The target was a translation elongation factor EFTu-like domain-containing protein, possibly a single domain of it: MESWEEEIGQVDHFYSHAHIAGIWLKNGKLKLGDRVHIKGHTTDFEETVTSMQVEHMDVREAKPGMHVGIPVHDKVREHDRVFIIHQ

The starting binder was a nanobody of 125 residues: EVQLVESGGGLVQPGGSLRLSCAASGFTFSNFVMSWVRQAPGKGLEWVATIRADGVSKYYVDSVKGRFTISRDNAKKSLYLQMNSLRAEDTAVYYCARIAFGLIDDNDFDLIAHRGQGTLVTVSS

Predicted structure:
């Protein structure tokens, strides 16, 4: 069983105090429990989406065009690419 | 509804210790990053510490590193701050916070976190 990745957006900001990645979704949907891979020049890690906010509200899914916040365990940088991992 | 209730503040001498607690309800606590923020008299909110949902990854403002320890108990839906070697400049109202996201500007974002009423820590001889 092969996993594959779909690029869904990019990081537009890192909220260093809350340790949250702000992500602009360009394609695809993002849901609670999804696994994402964040890749950039100095960035390469996976994160399970345990919580998610849009417009200050807890959401269970986010759609293209939304600016979504998710907790991340490592620093991200503006323009880092965000992929959803499909199994 | 999200509720956060801080406790454990008080009057303490410089060099002393306090342990703050925060009881959380109205959300799945174990899924969320949690923070402590503080507000000294006449000043704005200042971030103090953040802990990830797994309870392992922790981040601190430089002024408290080595003196404060953030922790959580997901089973009890509780967040803690152990404060040692307290200094007069640590005097503040301390808030348990779940930082909200929805704006690009991260400074405004810190001000709109879900937080409780706070607990006062006074460090004075």

The site combined the target's strands, including Y15, I20 and H67 to P71, with loops around H17, T50 to D58, and H73. At the start, the binder's CDR3 lay against target Y15, Q53 and H67, its CDR2 reached target H17, E47 and H73, and its CDR1 met target D58 and P71. I'll number residues sequentially along each chain, with no antibody scheme.

The structures, and the binding verdicts drawn from them, were all computed rather than measured. Each round made substitutions in the current lead, the best binder up to that point.

Round 1 was Y59I+D110P. In CDR2, Y59 rested on target H19 and hydrogen-bonded to the backbone of target H73, while D110 in CDR3 had no steady partner on the target. The verdict was a predicted loss. The variant could not be placed reliably, so either losing the ring or constraining CDR3 with proline could have been responsible.

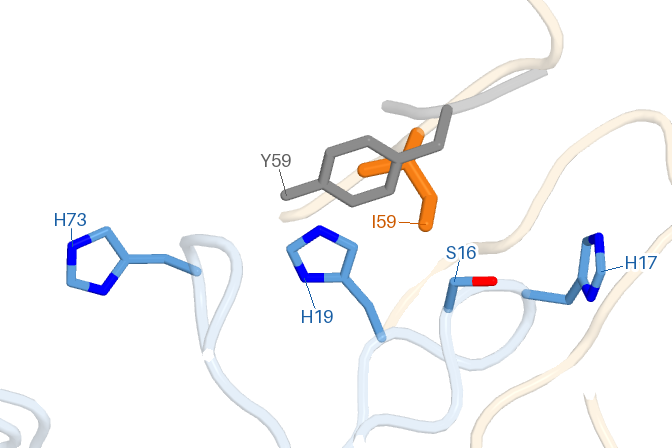
Y59I near target H17, H19 and H73, with the old side chain in gray, the new one in orange and target residues in blue. These views use one predicted model apiece and draw its polar contacts as dashes; a bond that most other predictions lack is treated as absent in the text.

Round 2, Y59H+I104V, changed the same tyrosine along with I104, a CDR3 residue lying against target H67. Compared with the current lead, its predicted binding was judged about equivalent, and the starting design stayed. H59 both packed and hydrogen-bonded with target H19, and V104 touched target W24 and H67. Histidine keeps a flat ring and valine a branched hydrocarbon, which probably let each stand in for its predecessor.

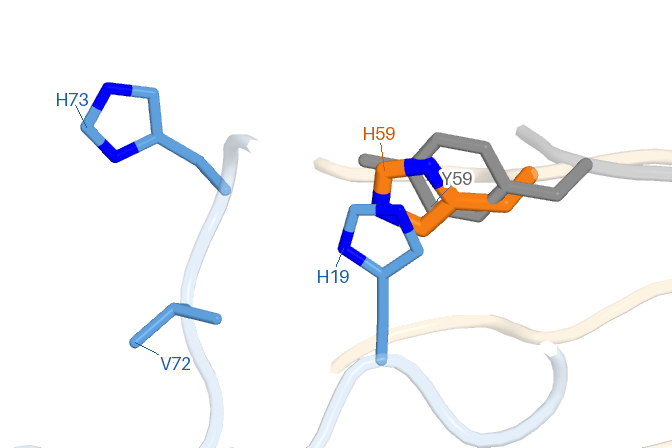
Y59H beside target H19, V72 and H73.

Round 3 was N31D in CDR1, where the asparagine only grazed target S51. This variant was predicted to bind less strongly than the current lead. No dependable pose emerged. Since the two side chains are nearly the same shape, the added negative charge was the likely cause, perhaps because target D58 lay nearby.

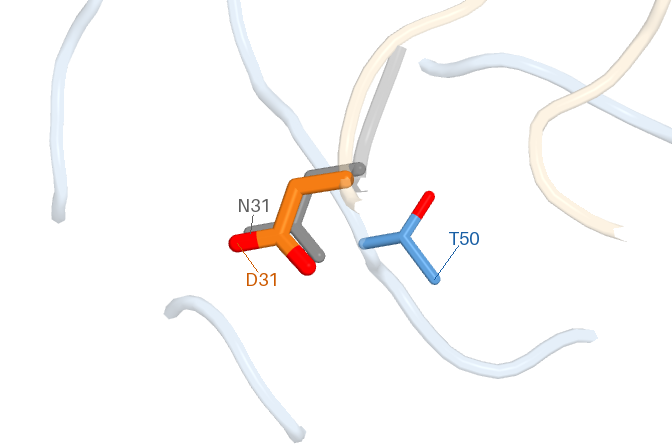
N31D near target T50.

Round 4 made S35T, at a CDR1 position with no lasting target contact. In the prediction, the binder performed much like the current lead, and the substitution was not kept. Threonine made no lasting contact either, so its extra methyl group apparently mattered little to the interface.

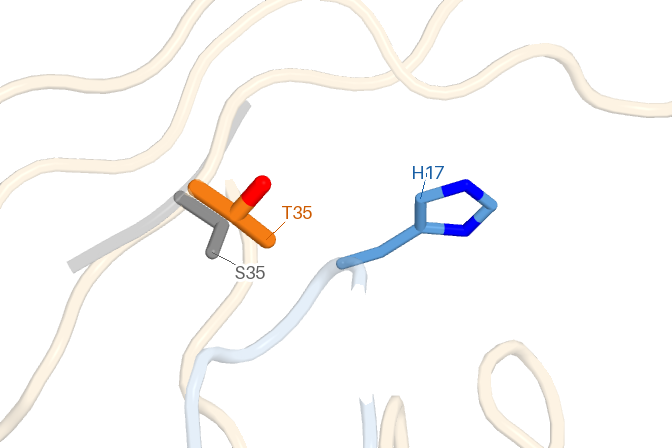
S35T shown with target H17.

Round 5 was A100G+L103G, both in CDR3. A100 had brushed target Q53 and H56, and L103 had brushed target Y15, H56 and H67. The computed verdict was a gain, and the pair became the current lead. G100 still grazed target Q53, the backbone of G103 now hydrogen-bonded to target Y15, and binder L111 settled against target I20. Glycine permits backbone angles that other residues resist, so the loop may have fitted more closely, though we can't credit either substitution alone.

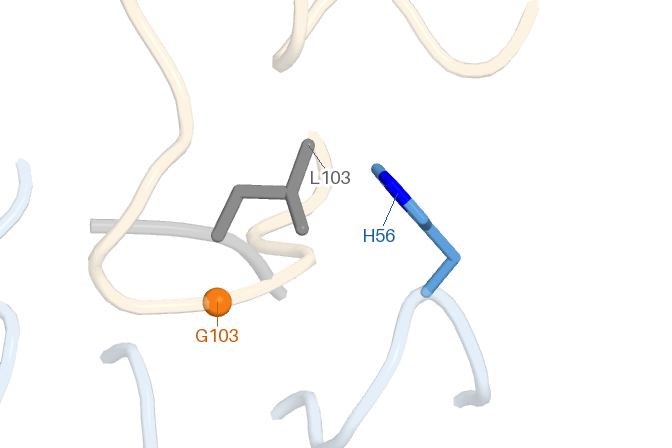
L103G near target H56.

Round 6 was N31T. In the current lead, the backbone of N31 hydrogen-bonded to target T50. Modelled binding was judged about equivalent, so asparagine stayed. T31 only skimmed target S51, and some contacts elsewhere disappeared, including a salt bridge from binder R98 to target D58. The contacts don't explain why this cost so little, although threonine, unlike the earlier aspartate, added no charge.

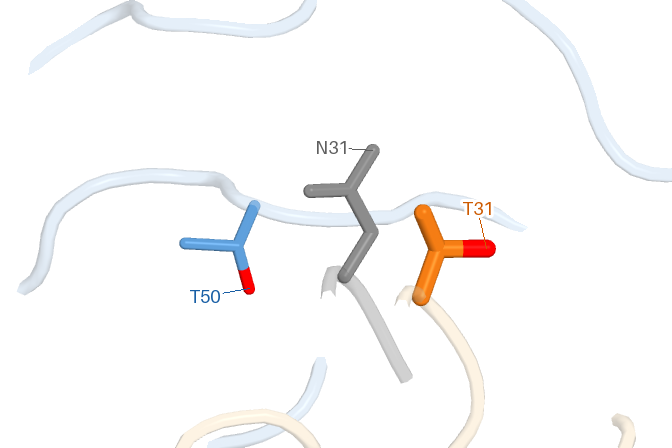
N31T near target T50.

Round 7 combined V33K+F101E. V33 in CDR1 leaned on target P71. F101 in CDR3 nestled among target Y15, I20, G22, Q53, H67, V68 and G69, while its backbone hydrogen-bonded to target Q53 and H56. The variant was expected to bind far less strongly than the current lead, and it had no reliable pose. Both substitutions put charge where a hydrophobic group had packed, and removing water from those charges would probably have been costly.

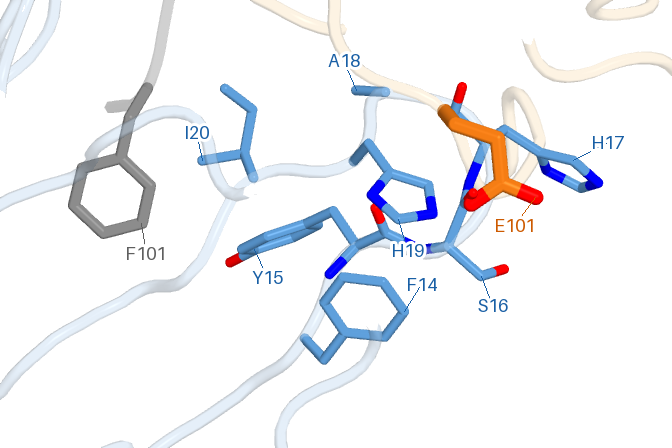
F101E, with the variant laid onto the earlier design's pose, near target Y15, H17 and I20.

Round 8, F101Q, changed that same phenylalanine on its own, in its seat among target Y15, I20 and G69. The binder was predicted to underperform the current lead by a wide margin. Its position on the target was uncertain, but glutamine is neutral, so a large loss did not require a charge. More likely, a flexible polar chain could not replace a flat ring over the target's glycines.

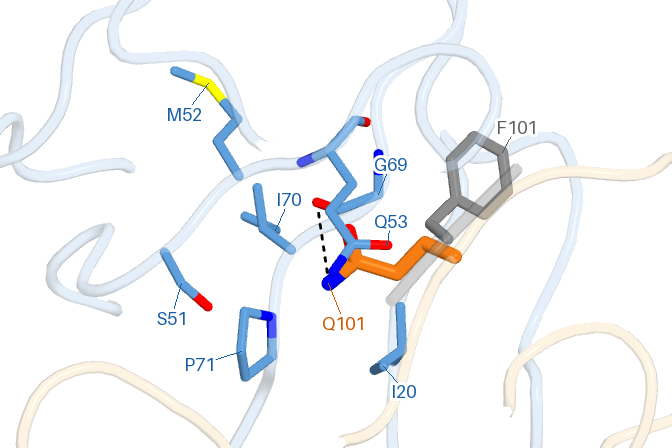
F101Q among target I20, M52, Q53, G69 and P71.

Round 9 took us to CDR2 with T50F. The binder's T50 hydrogen-bonded to the backbone of target H17 and sat against target A18. The verdict was a large predicted loss, with no trustworthy pose. Phenylalanine lacks the hydroxyl for that bond, and it was probably too bulky to sit so near the target's backbone.

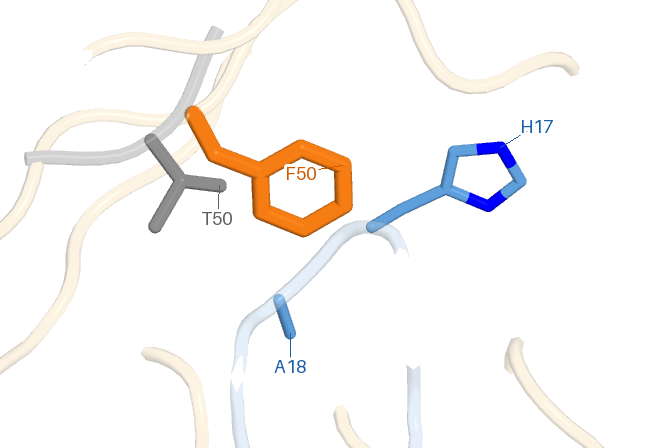
Binder T50F beside target H17 and A18.

Round 10 was D108T, at a CDR3 aspartate that hydrogen-bonded to target H17. Against the current lead, computed binding was judged far worse. The complex was too uncertain to read new contacts from. A carboxylate is a good partner for a histidine NH group, and neutral threonine may have lacked both the charge and the reach.

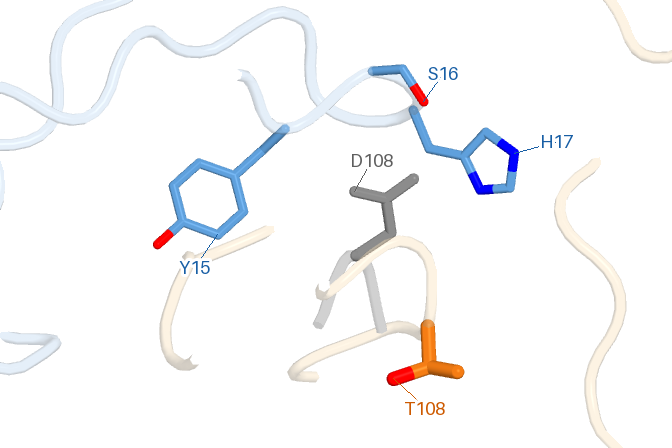
D108T near target Y15, S16 and H17.

Round 11, F101N, returned to the ring that covered target G22 and G69. The variant was predicted to bind far less strongly than the current lead, and no settled arrangement was found. Asparagine is smaller and more polar than phenylalanine, so it presumably left that surface poorly covered, as glutamine may have done.

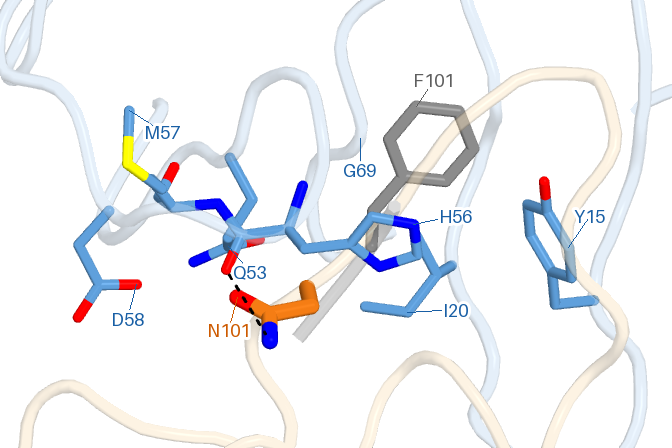
F101N with target Y15, I20, Q53, H56 and G69.

Round 12 was I104L, exchanging the residue against target H67 for its isomer. As modelled, the binder underperformed the current lead. L104 touched target D12 and G22 as well as H67, while binder N31 lost its backbone bond to target T50. Notice that touching more residues did not help. Since valine had been tolerated here, albeit alongside Y59H, this position may have preferred branching close to the backbone.

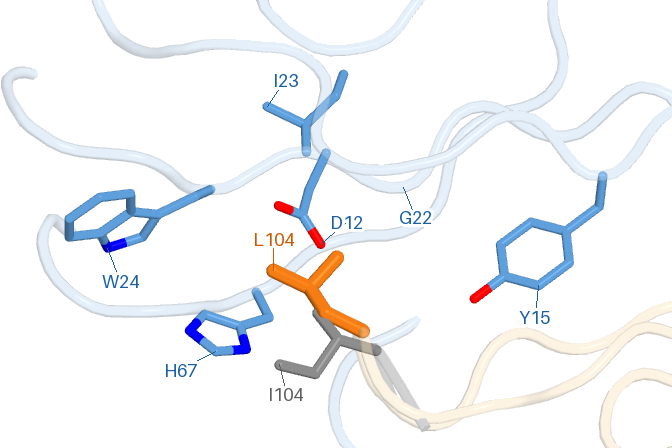
I104L among target D12, G22, W24 and H67.

Round 13 was F101Y+G102Y. F101 lay on the target's strands, and its neighbour G102 shared a backbone-to-backbone hydrogen bond with target E55. The computed verdict was a large loss, without a credible pose. The added hydroxyl at 101 may not have fitted, or a large ring at 102 may have distorted the loop; this pair could not separate the two.

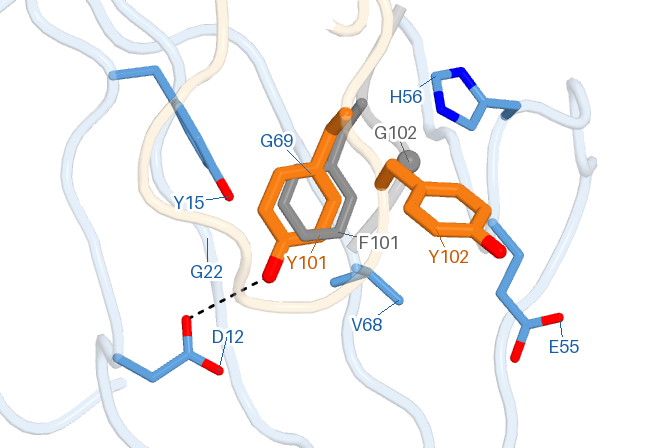
F101Y+G102Y near target Y15, G22, E55, H56 and G69.

Round 14 made F32Q in CDR1, where the ring had rested on target S51 and D58. Its predicted binding was judged better, and it became the current lead. Q32 hydrogen-bonded to target Q53 and D58, while binder R52 shifted from target V72 to P71. The target is polar around D58, so an amide probably suited it better than a hydrophobic ring. You'll recall that the same exchange at binder position 101 went the other way.

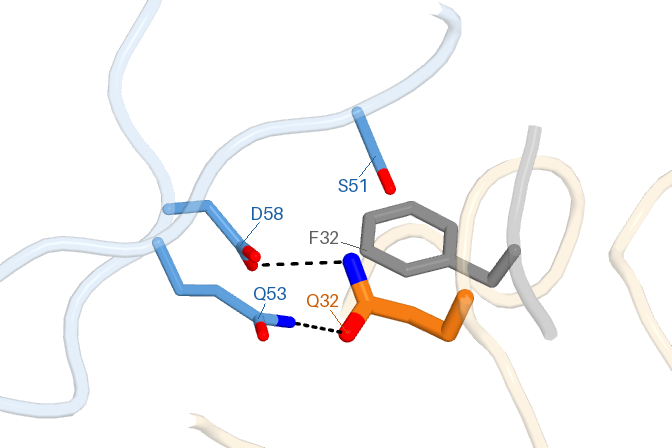
F32Q beside target S51, Q53 and D58.

Round 15, Q32Y+F101P, replaced that glutamine, with its bonds to target Q53 and D58, and the phenylalanine over the target's strands. The variant was expected to bind far less strongly than the current lead, and it could not be positioned with confidence. Proline removes both the aromatic ring and the backbone NH, a plausible cause given the other substitutions at 101, but Y32 may have contributed.

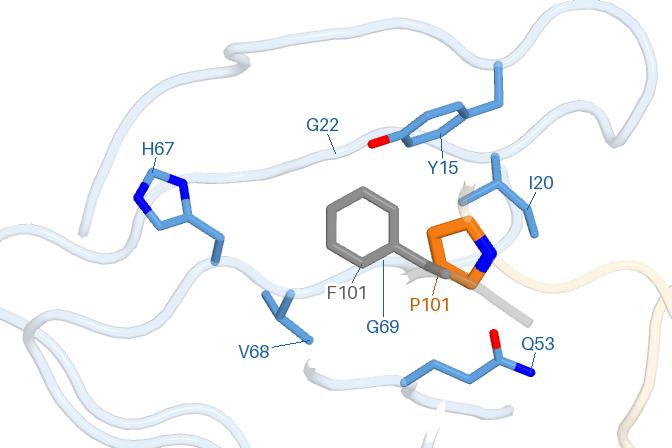
F101P among target Y15, I20, Q53, H67 and G69.

Round 16 was D108A. By then, D108 both hydrogen-bonded to target H17 and packed against it. In the prediction, the binder fell far short of the current lead. A108 merely grazed target Y15, and the link to target H17 was gone. A methyl group cannot accept a hydrogen bond, which likely accounted for much of the drop.

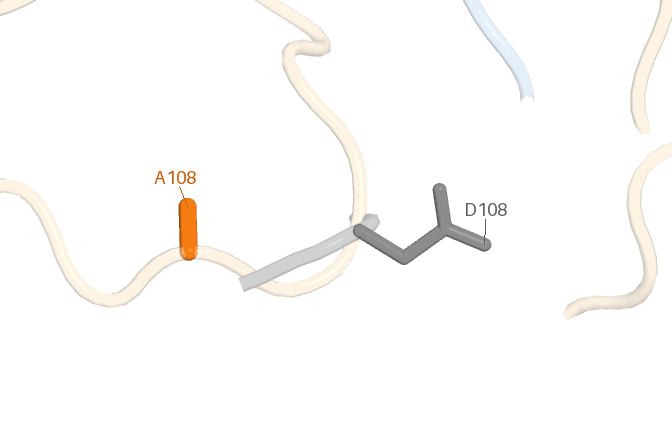
D108A, with the old binder laid onto the new pose and no target residue close enough to draw.

Round 17, D108N, gave that same partner of target H17 an amide in place of its carboxylate. The verdict was a large predicted loss. N108 held no steady contact with the target, despite having nearly the shape of aspartate. Taken with threonine and alanine, this suggested that the negative charge itself mattered, either for engaging the histidine or for shaping CDR3.

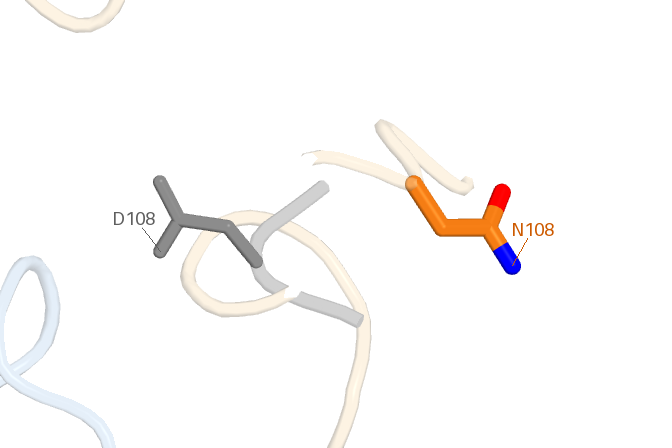
D108N, with the old binder overlaid on the new pose and no target residue near enough to show.

Round 18 was S57H, at a CDR2 serine with no consistent target contact. Modelled binding was judged far better, and the variant became the current lead. H57 itself only brushed target H73. Elsewhere, binder R52 gained a hydrogen bond to target T50, and F101 gained packing with target I20 and M52, while binder V33, R98 and I99 lost contacts. The histidine's light touch hardly explains so large a change; the binder may have reseated itself more favorably.

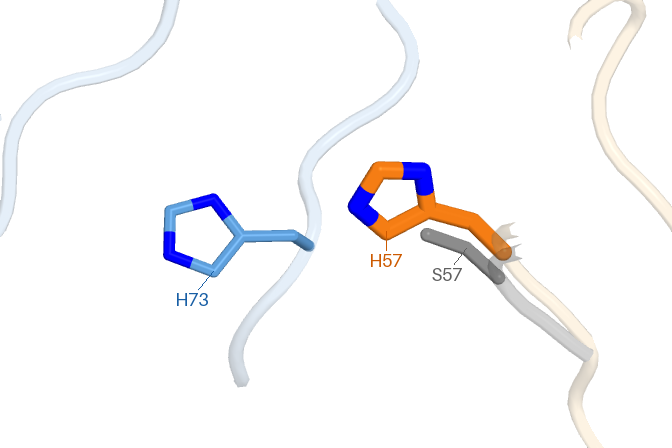
S57H beside target H73.

Round 19 was G100T+G102D, on either side of F101. G100 lightly touched target Q53 and H56, and the backbone of G102 hydrogen-bonded to target E55 and H67. The variant was predicted to bind far less strongly than the current lead. T100 packed against target Q53 and H56 and hydrogen-bonded to the latter, but D102 only rested on that histidine, without the glycine's backbone bonds. F101 also moved from target I20, M52 and P71 toward Y15 and G22. The added side chains may have reshaped the loop, and target E55 may have repelled the aspartate.

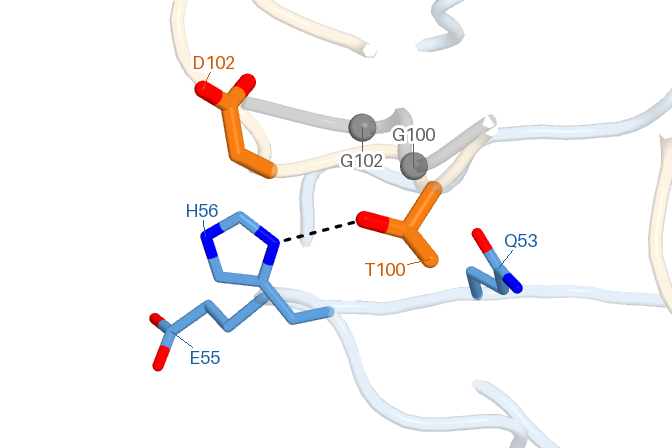
G100T+G102D, with the old binder laid onto the new pose, near target Q53, E55 and H56.

The best design of the series was therefore the lead from round 18, carrying F32Q+S57H+A100G+L103G. Its predicted binding was far better than the start's, and its interface was modelled with confidence.

Here is its sequence: EVQLVESGGGLVQPGGSLRLSCAASGFTFSNQVMSWVRQAPGKGLEWVATIRADGVHKYYVDSVKGRFTISRDNAKKSLYLQMNSLRAEDTAVYYCARIGFGGIDDNDFDLIAHRGQGTLVTVSS

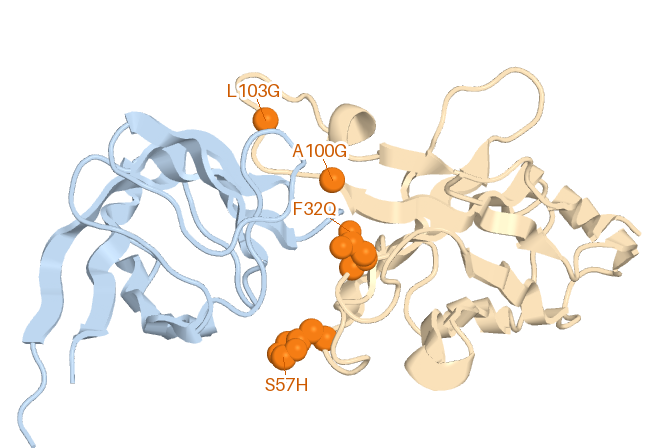
The whole final complex, with the target in pale blue, the binder in pale orange and the side chains that differ from the start as orange spheres.

So what did this target want from a binder? In CDR3, the predictions favored phenylalanine at 101, lying on target I20, M52, G69 and P71, with its backbone bonded to target Q53 and H56. They favored aspartate at 108, facing target H17. Around the phenylalanine they preferred glycines, with G100 and G103 supported as a pair and G102 offering its backbone to target E55 and H67, followed by isoleucine, or perhaps valine, at 104 against target W24 and H67.

Outside CDR3, the predictions favored glutamine at 32 toward target D58, a small hydrogen-bonding threonine at 50 beside target H17, histidine at 57 near target H73, and probably a ring at 59 on target H19. Binder R52 formed a salt bridge with target E47 at both start and finish, though it was never varied.

What the predictions argued against was a polar replacement for F101, a neutral residue at 108, bulk at 50, leucine at 104 and aspartate at 31. Less certainly, since those substitutions came in pairs, they also argued against adding side chains to the glycines flanking F101.